Interviewer: The target is a bacterial CENP-V/GFA domain-containing protein, with this sequence: MYKTQPTITGGCQCGAIRYALFEWPESTICHCRMCQKAVGGPFAALSKVRRECFAWTRGQPAAFRSSNAAERQFCRACGTPLAFHYLEDGDSIEVTTGSLDHPADLPPKKNFGVASRLPWIALLVPGGLPEVPPDGSRVIVSRQHPDHETAEWPIPA

The starting minibinder is: QTEEEQEDEDFKFFARLLNEINGMSAEEASKVSKAKLKKAGKKGNPKNAPLARLLALVLEHKARQ

This is the structural model for those sequences.
Amino acid sequence: MYKTQPTITGGCQCGAIRYALFEWPESTICHCRMCQKAVGGPFAALSKVRRECFAWTRGQPAAFRSSNAAERQFCRACGTPLAFHYLEDGDSIEVTTGSLDHPADLPPKKNFGVASRLPWIALLVPGGLPEVPPDGSRVIVSRQHPDHETAEWPIPA
Amino acid sequence: QTEEEQEDEDFKFFARLLNEINGMSAEEASKVSKAKLKKAGKKGNPKNAPLARLLALVLEHKARQ
């Protein structure tokens, strides 16, 4: 197992909130109803590190106290769900894997919350549902922050 | 103290430094000591190149505030 400490970055869609991780996270999937609601999807993909290996590097997220024990952090400006952590002396923080600059590098290793797993999840593998090609009839100019750290924000048009 | 343990402590220090800088005004960030910056962003060490780049971009962003 490699011991090299990485520098892994991420943030919200608009770029107002960014963060960095300084160890390889534990990547997981949580199917619980709270995670489904928090991300507006069938599950949350989460990457966990020790708090001491985590930094907010731009801005401060808004927070929602989702239970008596924990809060979820998100970008107030664009809505991107970013993090989950326990309030009382929690030693870890979980970021949403989709908010990382390179989420493909962190394949999940475990499922949690399986009692709430949606019954159609198996259709998401290749070959499960028809693949619809991109339309191509509309020119789309993305307003998404680039998948790397920048000195300038907002990014000039 | 092993090389691995020292590296882990250096990265924890760096994470704390970045959190502190993020909470600073532009003026406060401009006063971050050279010794702290040098420790965090040692030149010539390949393991530190991503750290040095991140720190430089974060500090430049603060300066634009």

Designer: Nothing here is measured in a lab; every structure and outcome is a computed prediction.

Interviewer: What happens when the binder takes His61 to Arg and Arg64 to Ile?

Designer: The variant ranks far lower and is set aside. Both positions lie on the binder's third helix. His61 rests against the target's Arg58 and Ala151, hydrogen-bonding to the Ala151 backbone, while Arg64 forms a salt bridge with the target's Glu152. The variant has no reliable docked position. Ile cannot pair with a charge, and Arg61 might repel Arg58, but the effects can't be separated.

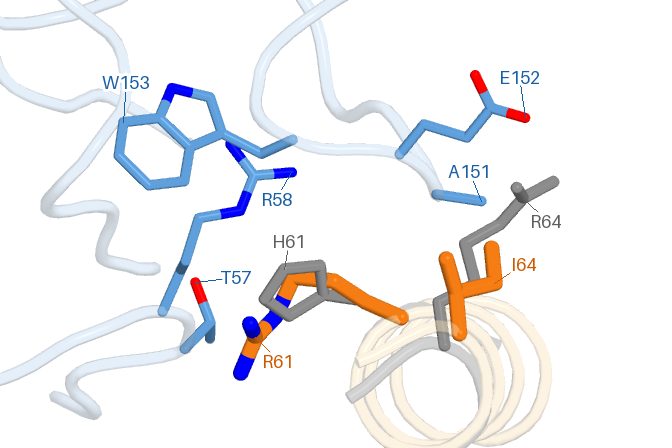
His61 to Arg and Arg64 to Ile near target Arg58, Ala151 and Glu152, with old side chains gray, new ones orange and target residues blue. Here and below, any dashes link polar atoms that lie close in one sampled model; only those that persist from model to model count as bonds in the text.

Interviewer: And Pro50 to Glu?

Designer: That is computed to be favorable, giving a new best design so far. Either residue only grazes the target's Thr7. Elsewhere, binder His61 and Gln65 pick up the target's Trp153, while binder Asn22 loses several contacts. Removing proline may let the third helix settle differently, though that is an inference.

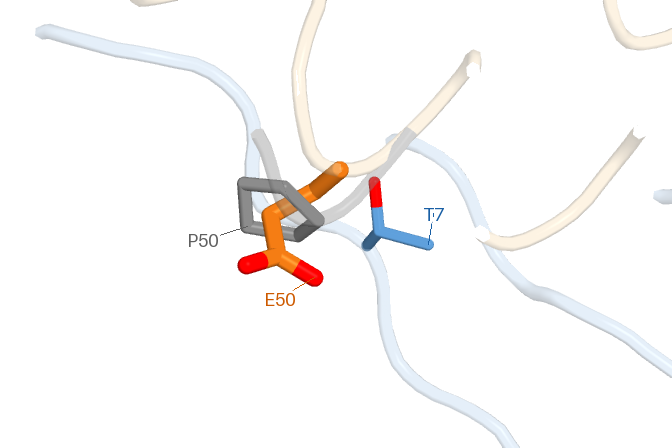
Pro50 to Glu beside target Thr7.

Interviewer: What about Glu60 to Ala?

Designer: The ranking is essentially unchanged, so Glu60 stays. Both side chains lie against the target's Ala151, suggesting that this third-helix contact needs no charge.

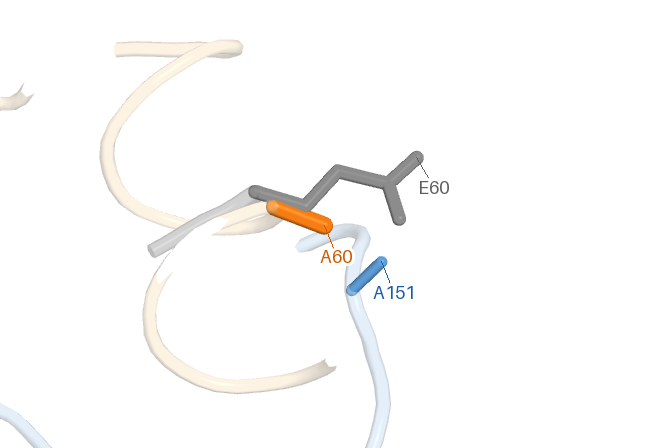
Glu60 to Ala beside target Ala151.

Interviewer: How do Phe11 to Ile, Leu57 to Tyr and Val58 to Ser fare together?

Designer: They rank much lower and are dropped. Ile11, on the first helix, still meets the target's Phe22, and Tyr57 keeps the target's Glu149 and Ala151. But small, polar Ser58 hardly reaches the target's Thr57, which Val covers. Binder His61 also loses Ala151, and Gln65 its bond to Trp153, although Asn22 regains contacts. A looser third helix is a plausible cause.

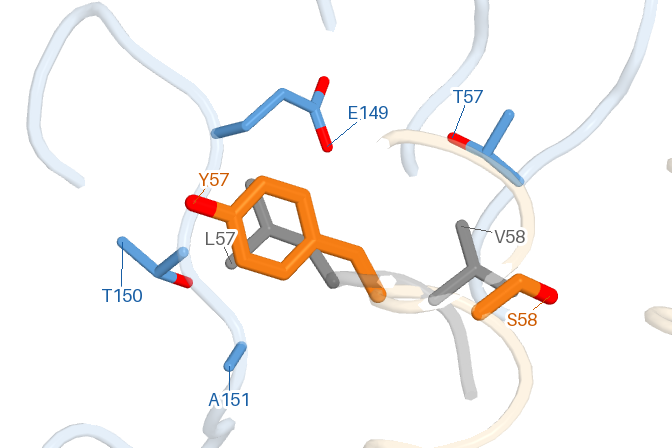
Leu57 to Tyr and Val58 to Ser near target Thr57, Glu149 and Ala151.

Interviewer: Take Phe11 to Asp, Leu18 to Ile and Arg64 to His.

Designer: This combination is computed to be strongly unfavorable, with no trustworthy placement on the target. Phe11 and Leu18 both lean on the target's Phe22, and a charged Asp is a poor partner for that nonpolar ring. His64 is also shorter than Arg and mostly neutral, so it probably can't keep the salt bridge to Glu152. None can be blamed individually.

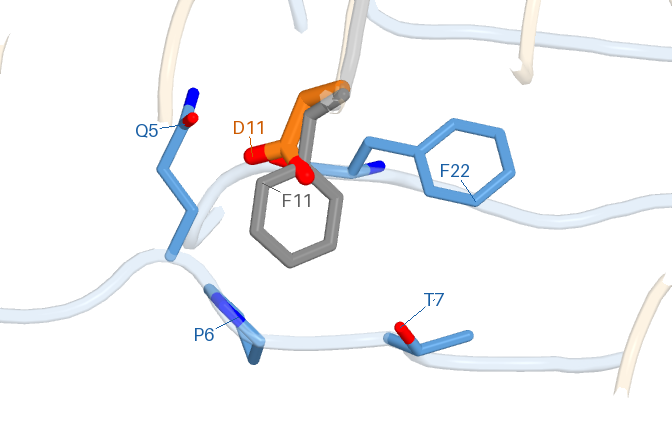
Phe11 to Asp, overlaid on the earlier design's pose, near target Gln5 and Phe22.

Interviewer: Suppose the first helix gets Glu4 to Lys, Lys12 to Met and Asn19 to His.

Designer: The variant falls far lower in rank, and its position is uncertain. Glu4 has no lasting contact to lose. Lys12, however, pairs with the target's Glu52, despite the like charge of Arg50 nearby, and Asn19 hydrogen-bonds to the target backbone at Phe54 and Trp56. Met has no charge, and a His ring may not reproduce the amide's geometry.

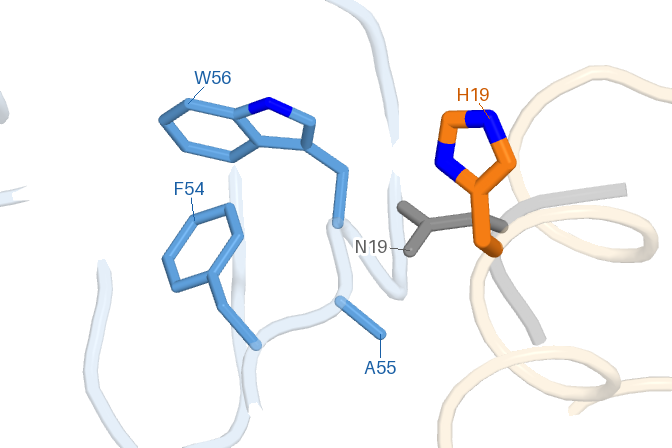
Asn19 to His, overlaid on the earlier design's pose, near target Phe54, Ala55 and Trp56.

Interviewer: What of Asp8 to Ser, Leu18 to Ser and Arg64 to Tyr?

Designer: They are computed to be very unfavorable, and no dependable complex emerges. The mutations remove the charges that pair with the target's Arg50 and Glu152, along with the nonpolar side chain that position 18 sets against the target's Phe22. Any of those losses could matter.

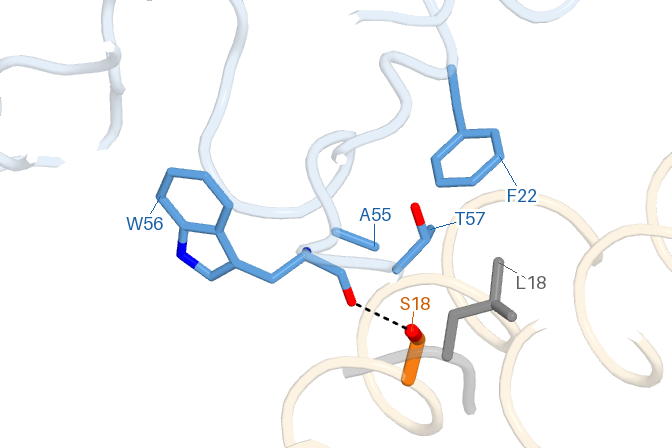
Leu18 to Ser near target Phe22, Ala55 and Thr57.

Interviewer: And Leu18 to Ile, Leu57 to Ile and His61 to Tyr?

Designer: This variant ranks higher and becomes the best design so far. Ile18 keeps the target's Phe22 and adds Ala55 and Thr57, while Ile57 retains Leu's partners. Tyr61 gives up the backbone hydrogen bond to the target's Ala151 but still lies against Arg58, Ala151 and Trp153. Binder Asn22 gains hydrogen bonds to the target's Gln60 and Trp56 backbone. Branched Ile18 may fill its patch better, though the credit belongs to the set. Its presence here also suggests it was not the main trouble when combined with Asp11 and His64.

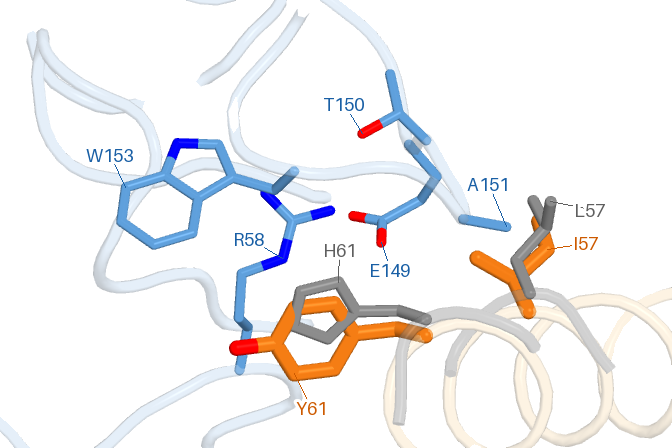
His61 to Tyr and Leu57 to Ile near target Arg58, Glu149, Ala151 and Trp153.

Interviewer: How about Phe11 to Ala with Leu51 to Tyr?

Designer: The pair ranks far lower, with no convincing docked arrangement. Phe11 touches the target's Gln5 and Phe22, and Leu51 meets that same ring from the third helix. One side chain shrinks while the other grows and gains a hydroxyl, which could upset the fit around the ring.

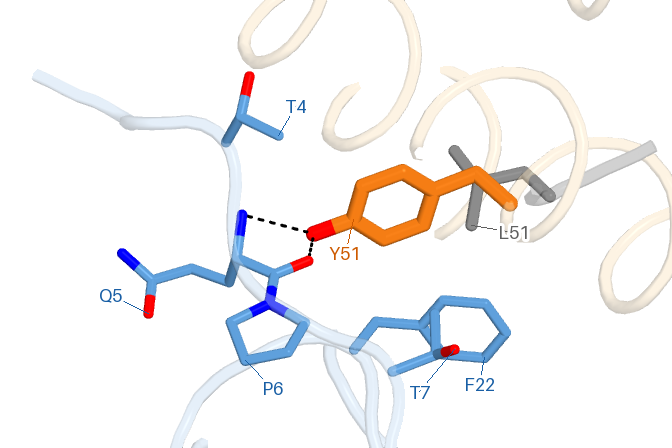
Leu51 to Tyr near target Gln5, Thr7 and Phe22.

Interviewer: What does Gly23 to Thr do alone?

Designer: It is computed to be unfavorable, so Gly stays. This loop residue has no consistent target contact, and Thr only brushes the target's Gln60. Neighboring binder Asn22 loses its hydrogen bond to Gln60, though it gains a contact with Arg58, and Tyr61 and Gln65 let go of the target's Trp153. Glycine may allow a turn after the first helix that branched Thr resists.

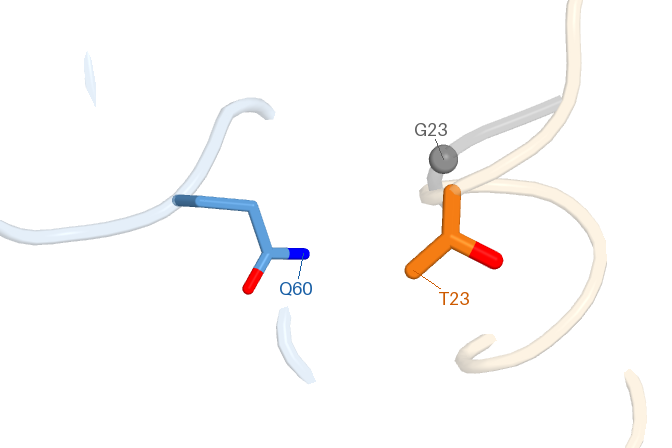
Gly23 to Thr beside target Gln60.

Interviewer: And Phe11 to Ala, Gly23 to Thr and Leu51 to Tyr all together?

Designer: The result ranks much lower, and the binder can't be placed with confidence. Combining the loop mutation with the changes around the target's Phe22 rescues neither.

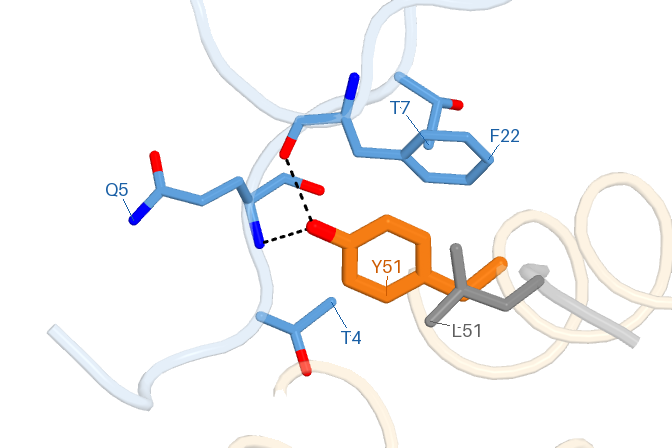
Leu51 to Tyr near target Thr4, Gln5, Thr7 and Phe22.

Interviewer: What if it is just Phe11 to Ala and Gly23 to Thr?

Designer: That is computed to be strongly unfavorable too. The binder shifts, leaving Ala11 without a stable contact. Binder Leu51 and Leu54 pick up the target's Thr7 and Thr9, but Asn19 loses Ala55 and its backbone bonds to Phe54 and Trp56. The drop exceeds that of Thr23 alone, so Ala11 seems to add a cost in this setting.

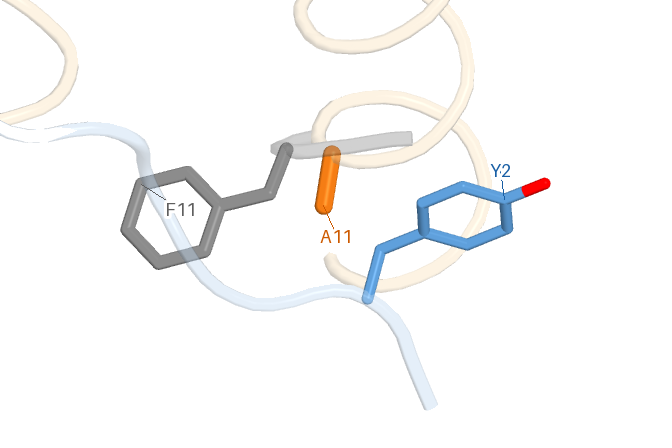
Phe11 to Ala near target Tyr2, with the old binder overlaid on the new pose.

Interviewer: What comes of Glu3 to Leu and Asn48 to Val?

Designer: They rank lower and aren't kept. Glu3, early in the first helix, just skims the target's Met1, and neither new side chain finds a steady partner. Binder Lys47 gains the target's Gln5, while Asn22 loses Gln60. These contacts don't clearly explain the decline.

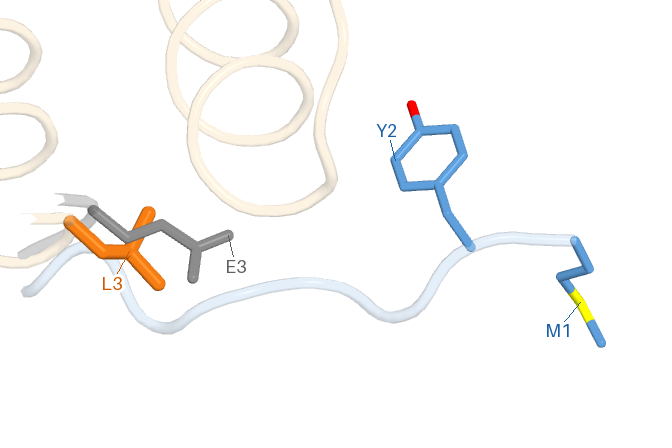
Glu3 to Leu near target Met1 and Tyr2.

Interviewer: And Leu51 to Tyr with Glu60 to Ala?

Designer: Here the variant ranks far lower. The binder moves, and neither new residue holds a contact. Binder Asp8 loses its salt bridge to the target's Arg50, Ala15 leaves Cys53, and Ile18 leaves Phe22. Since Ala60 is neutral in an earlier design, Tyr51 is the likelier cause, perhaps too bulky for Leu's place beside the target's ring.

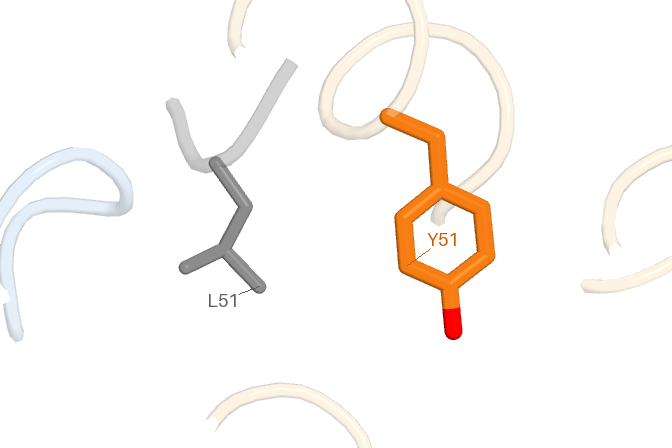
Leu51 to Tyr, with the old binder overlaid on the new pose and no target residue close enough to draw.

Interviewer: What about exchanging aromatics, Phe11 to Tyr and Tyr61 to Trp?

Designer: The exchange is computed to be highly unfavorable. Both residues keep their target partners, and Tyr11 even adds a hydrogen bond to the target's Gln5 backbone. The only loss is binder Asn22's bond to Gln60, which hardly accounts for so large a fall. An extra hydrogen bond doesn't guarantee a better design.

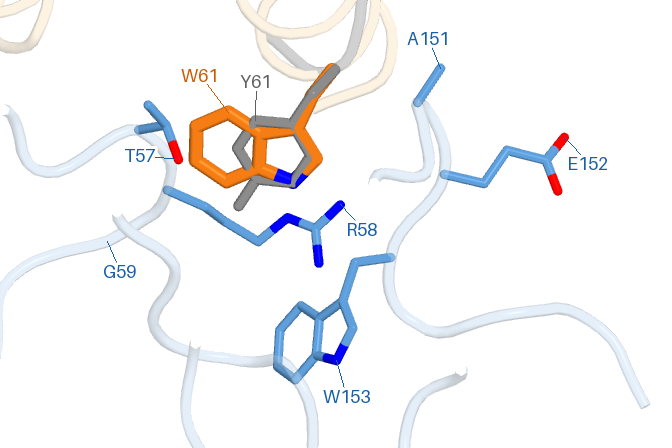
Tyr61 to Trp near target Arg58, Ala151 and Trp153.

Interviewer: How do Lys47 to Phe and Glu50 to Val turn out?

Designer: They rank lower. Lys47, in a loop, touches the target's Tyr2, whereas Phe finds no lasting partner. Position 50 stays marginal, grazing the target's Thr7 instead of Thr4, and binder Asn22 loses its bonds to Trp56 and Gln60. These nonpolar groups appear to bury little against the target.

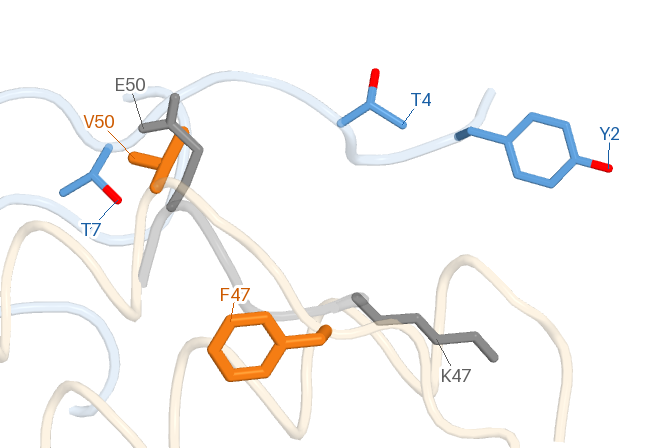
Glu50 to Val and Lys47 to Phe near target Tyr2, Thr4 and Thr7.

Interviewer: Consider Glu7 to Ile, Asn19 to Met and Glu60 to Asp.

Designer: That set is computed to be very unfavorable and yields no reliable complex. Glu7 only skirts the target's Lys3 and Thr4, and position 60 has tolerated Ala. Suspicion therefore falls on Met19, which lacks the amide that bonds to the target backbone at Phe54 and Trp56, though it isn't tested alone.

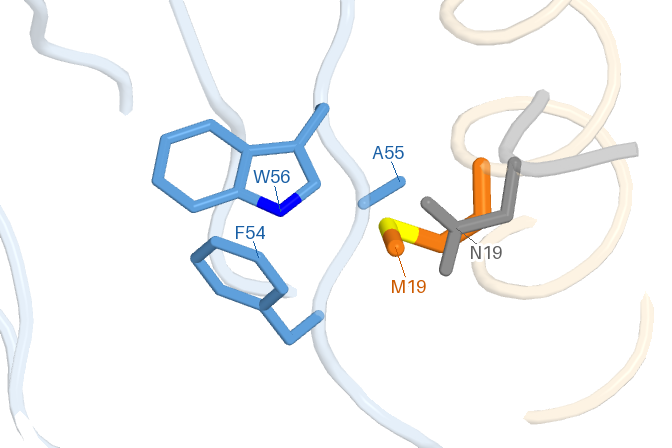
Asn19 to Met, overlaid on the earlier design's pose, near target Phe54, Ala55 and Trp56.

Interviewer: And Phe11 to Ala with Lys43 to Leu?

Designer: This variant ranks higher, and both mutations are kept. Ala11 loses the target's Gln5 but still touches Phe22, and binder Leu54 gains the target's Thr57. Position 43, in a loop, has no steady contact before or after. So a ring at 11 is dispensable here, and the earlier poor results with Ala11 seem to depend on its companions, Tyr51 or Thr23. The contacts don't reveal which mutation brings the gain.

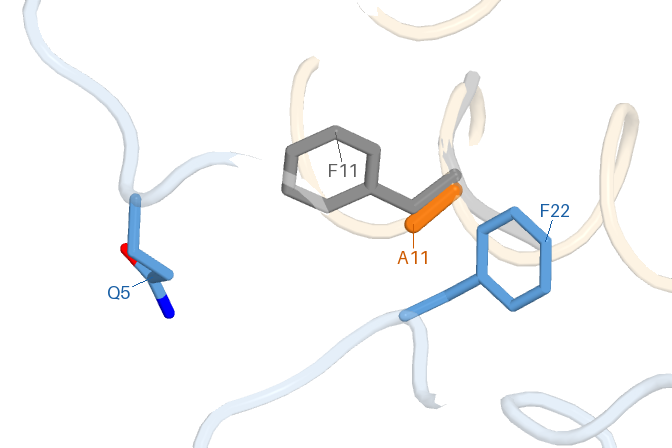
Phe11 to Ala near target Gln5 and Phe22.

Interviewer: Which design is best overall?

Designer: That last one, which ranks far higher than the start and has a confidently predicted interface. It carries Phe11 to Ala, Leu18 to Ile, Lys43 to Leu, Pro50 to Glu, Leu57 to Ile and His61 to Tyr.

Its sequence is: QTEEEQEDEDAKFFARLINEINGMSAEEASKVSKAKLKKAGKLGNPKNAELARLLAIVLEYKARQ

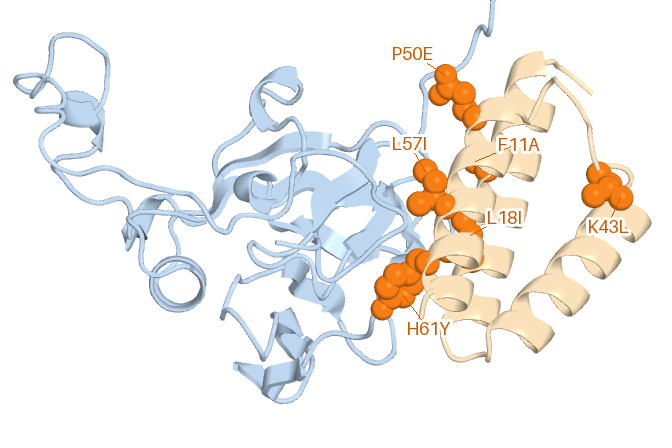
The final complex, with the target pale blue, the binder pale orange and side chains that differ from the start as orange spheres.

Interviewer: What does this target want from a binder?

Designer: The predictions favor compact nonpolar side chains around the target's Phe22, supplied by binder Ala11, Ala15, Ile18, Leu51 and Leu54, with Val58 helping to cover the target's Thr57. Beside that patch, they favor amides at binder 19 and 22, which hydrogen-bond to the target backbone at Phe54, Trp56 and Gly59, followed by Gly23 in the loop.

Along the third helix, they favor Ile57 against the target's Glu149 and Ala151, and Tyr61 against its Arg58, Ala151 and Trp153. Complementary charges complete the modelled interface: binder Asp8 with target Arg50, Lys12 with Glu52, and Arg64 with Glu152. Binder position 60 appears to need no charge.

The predictions disfavor Thr at 23, Tyr at 51, and combinations that replace Asn19, remove those salt bridges, or put Asp at 11 or Ser at 18 or 58. Most of that evidence comes from grouped mutations, and position 11 shows how much a mutation's outcome can depend on what accompanies it.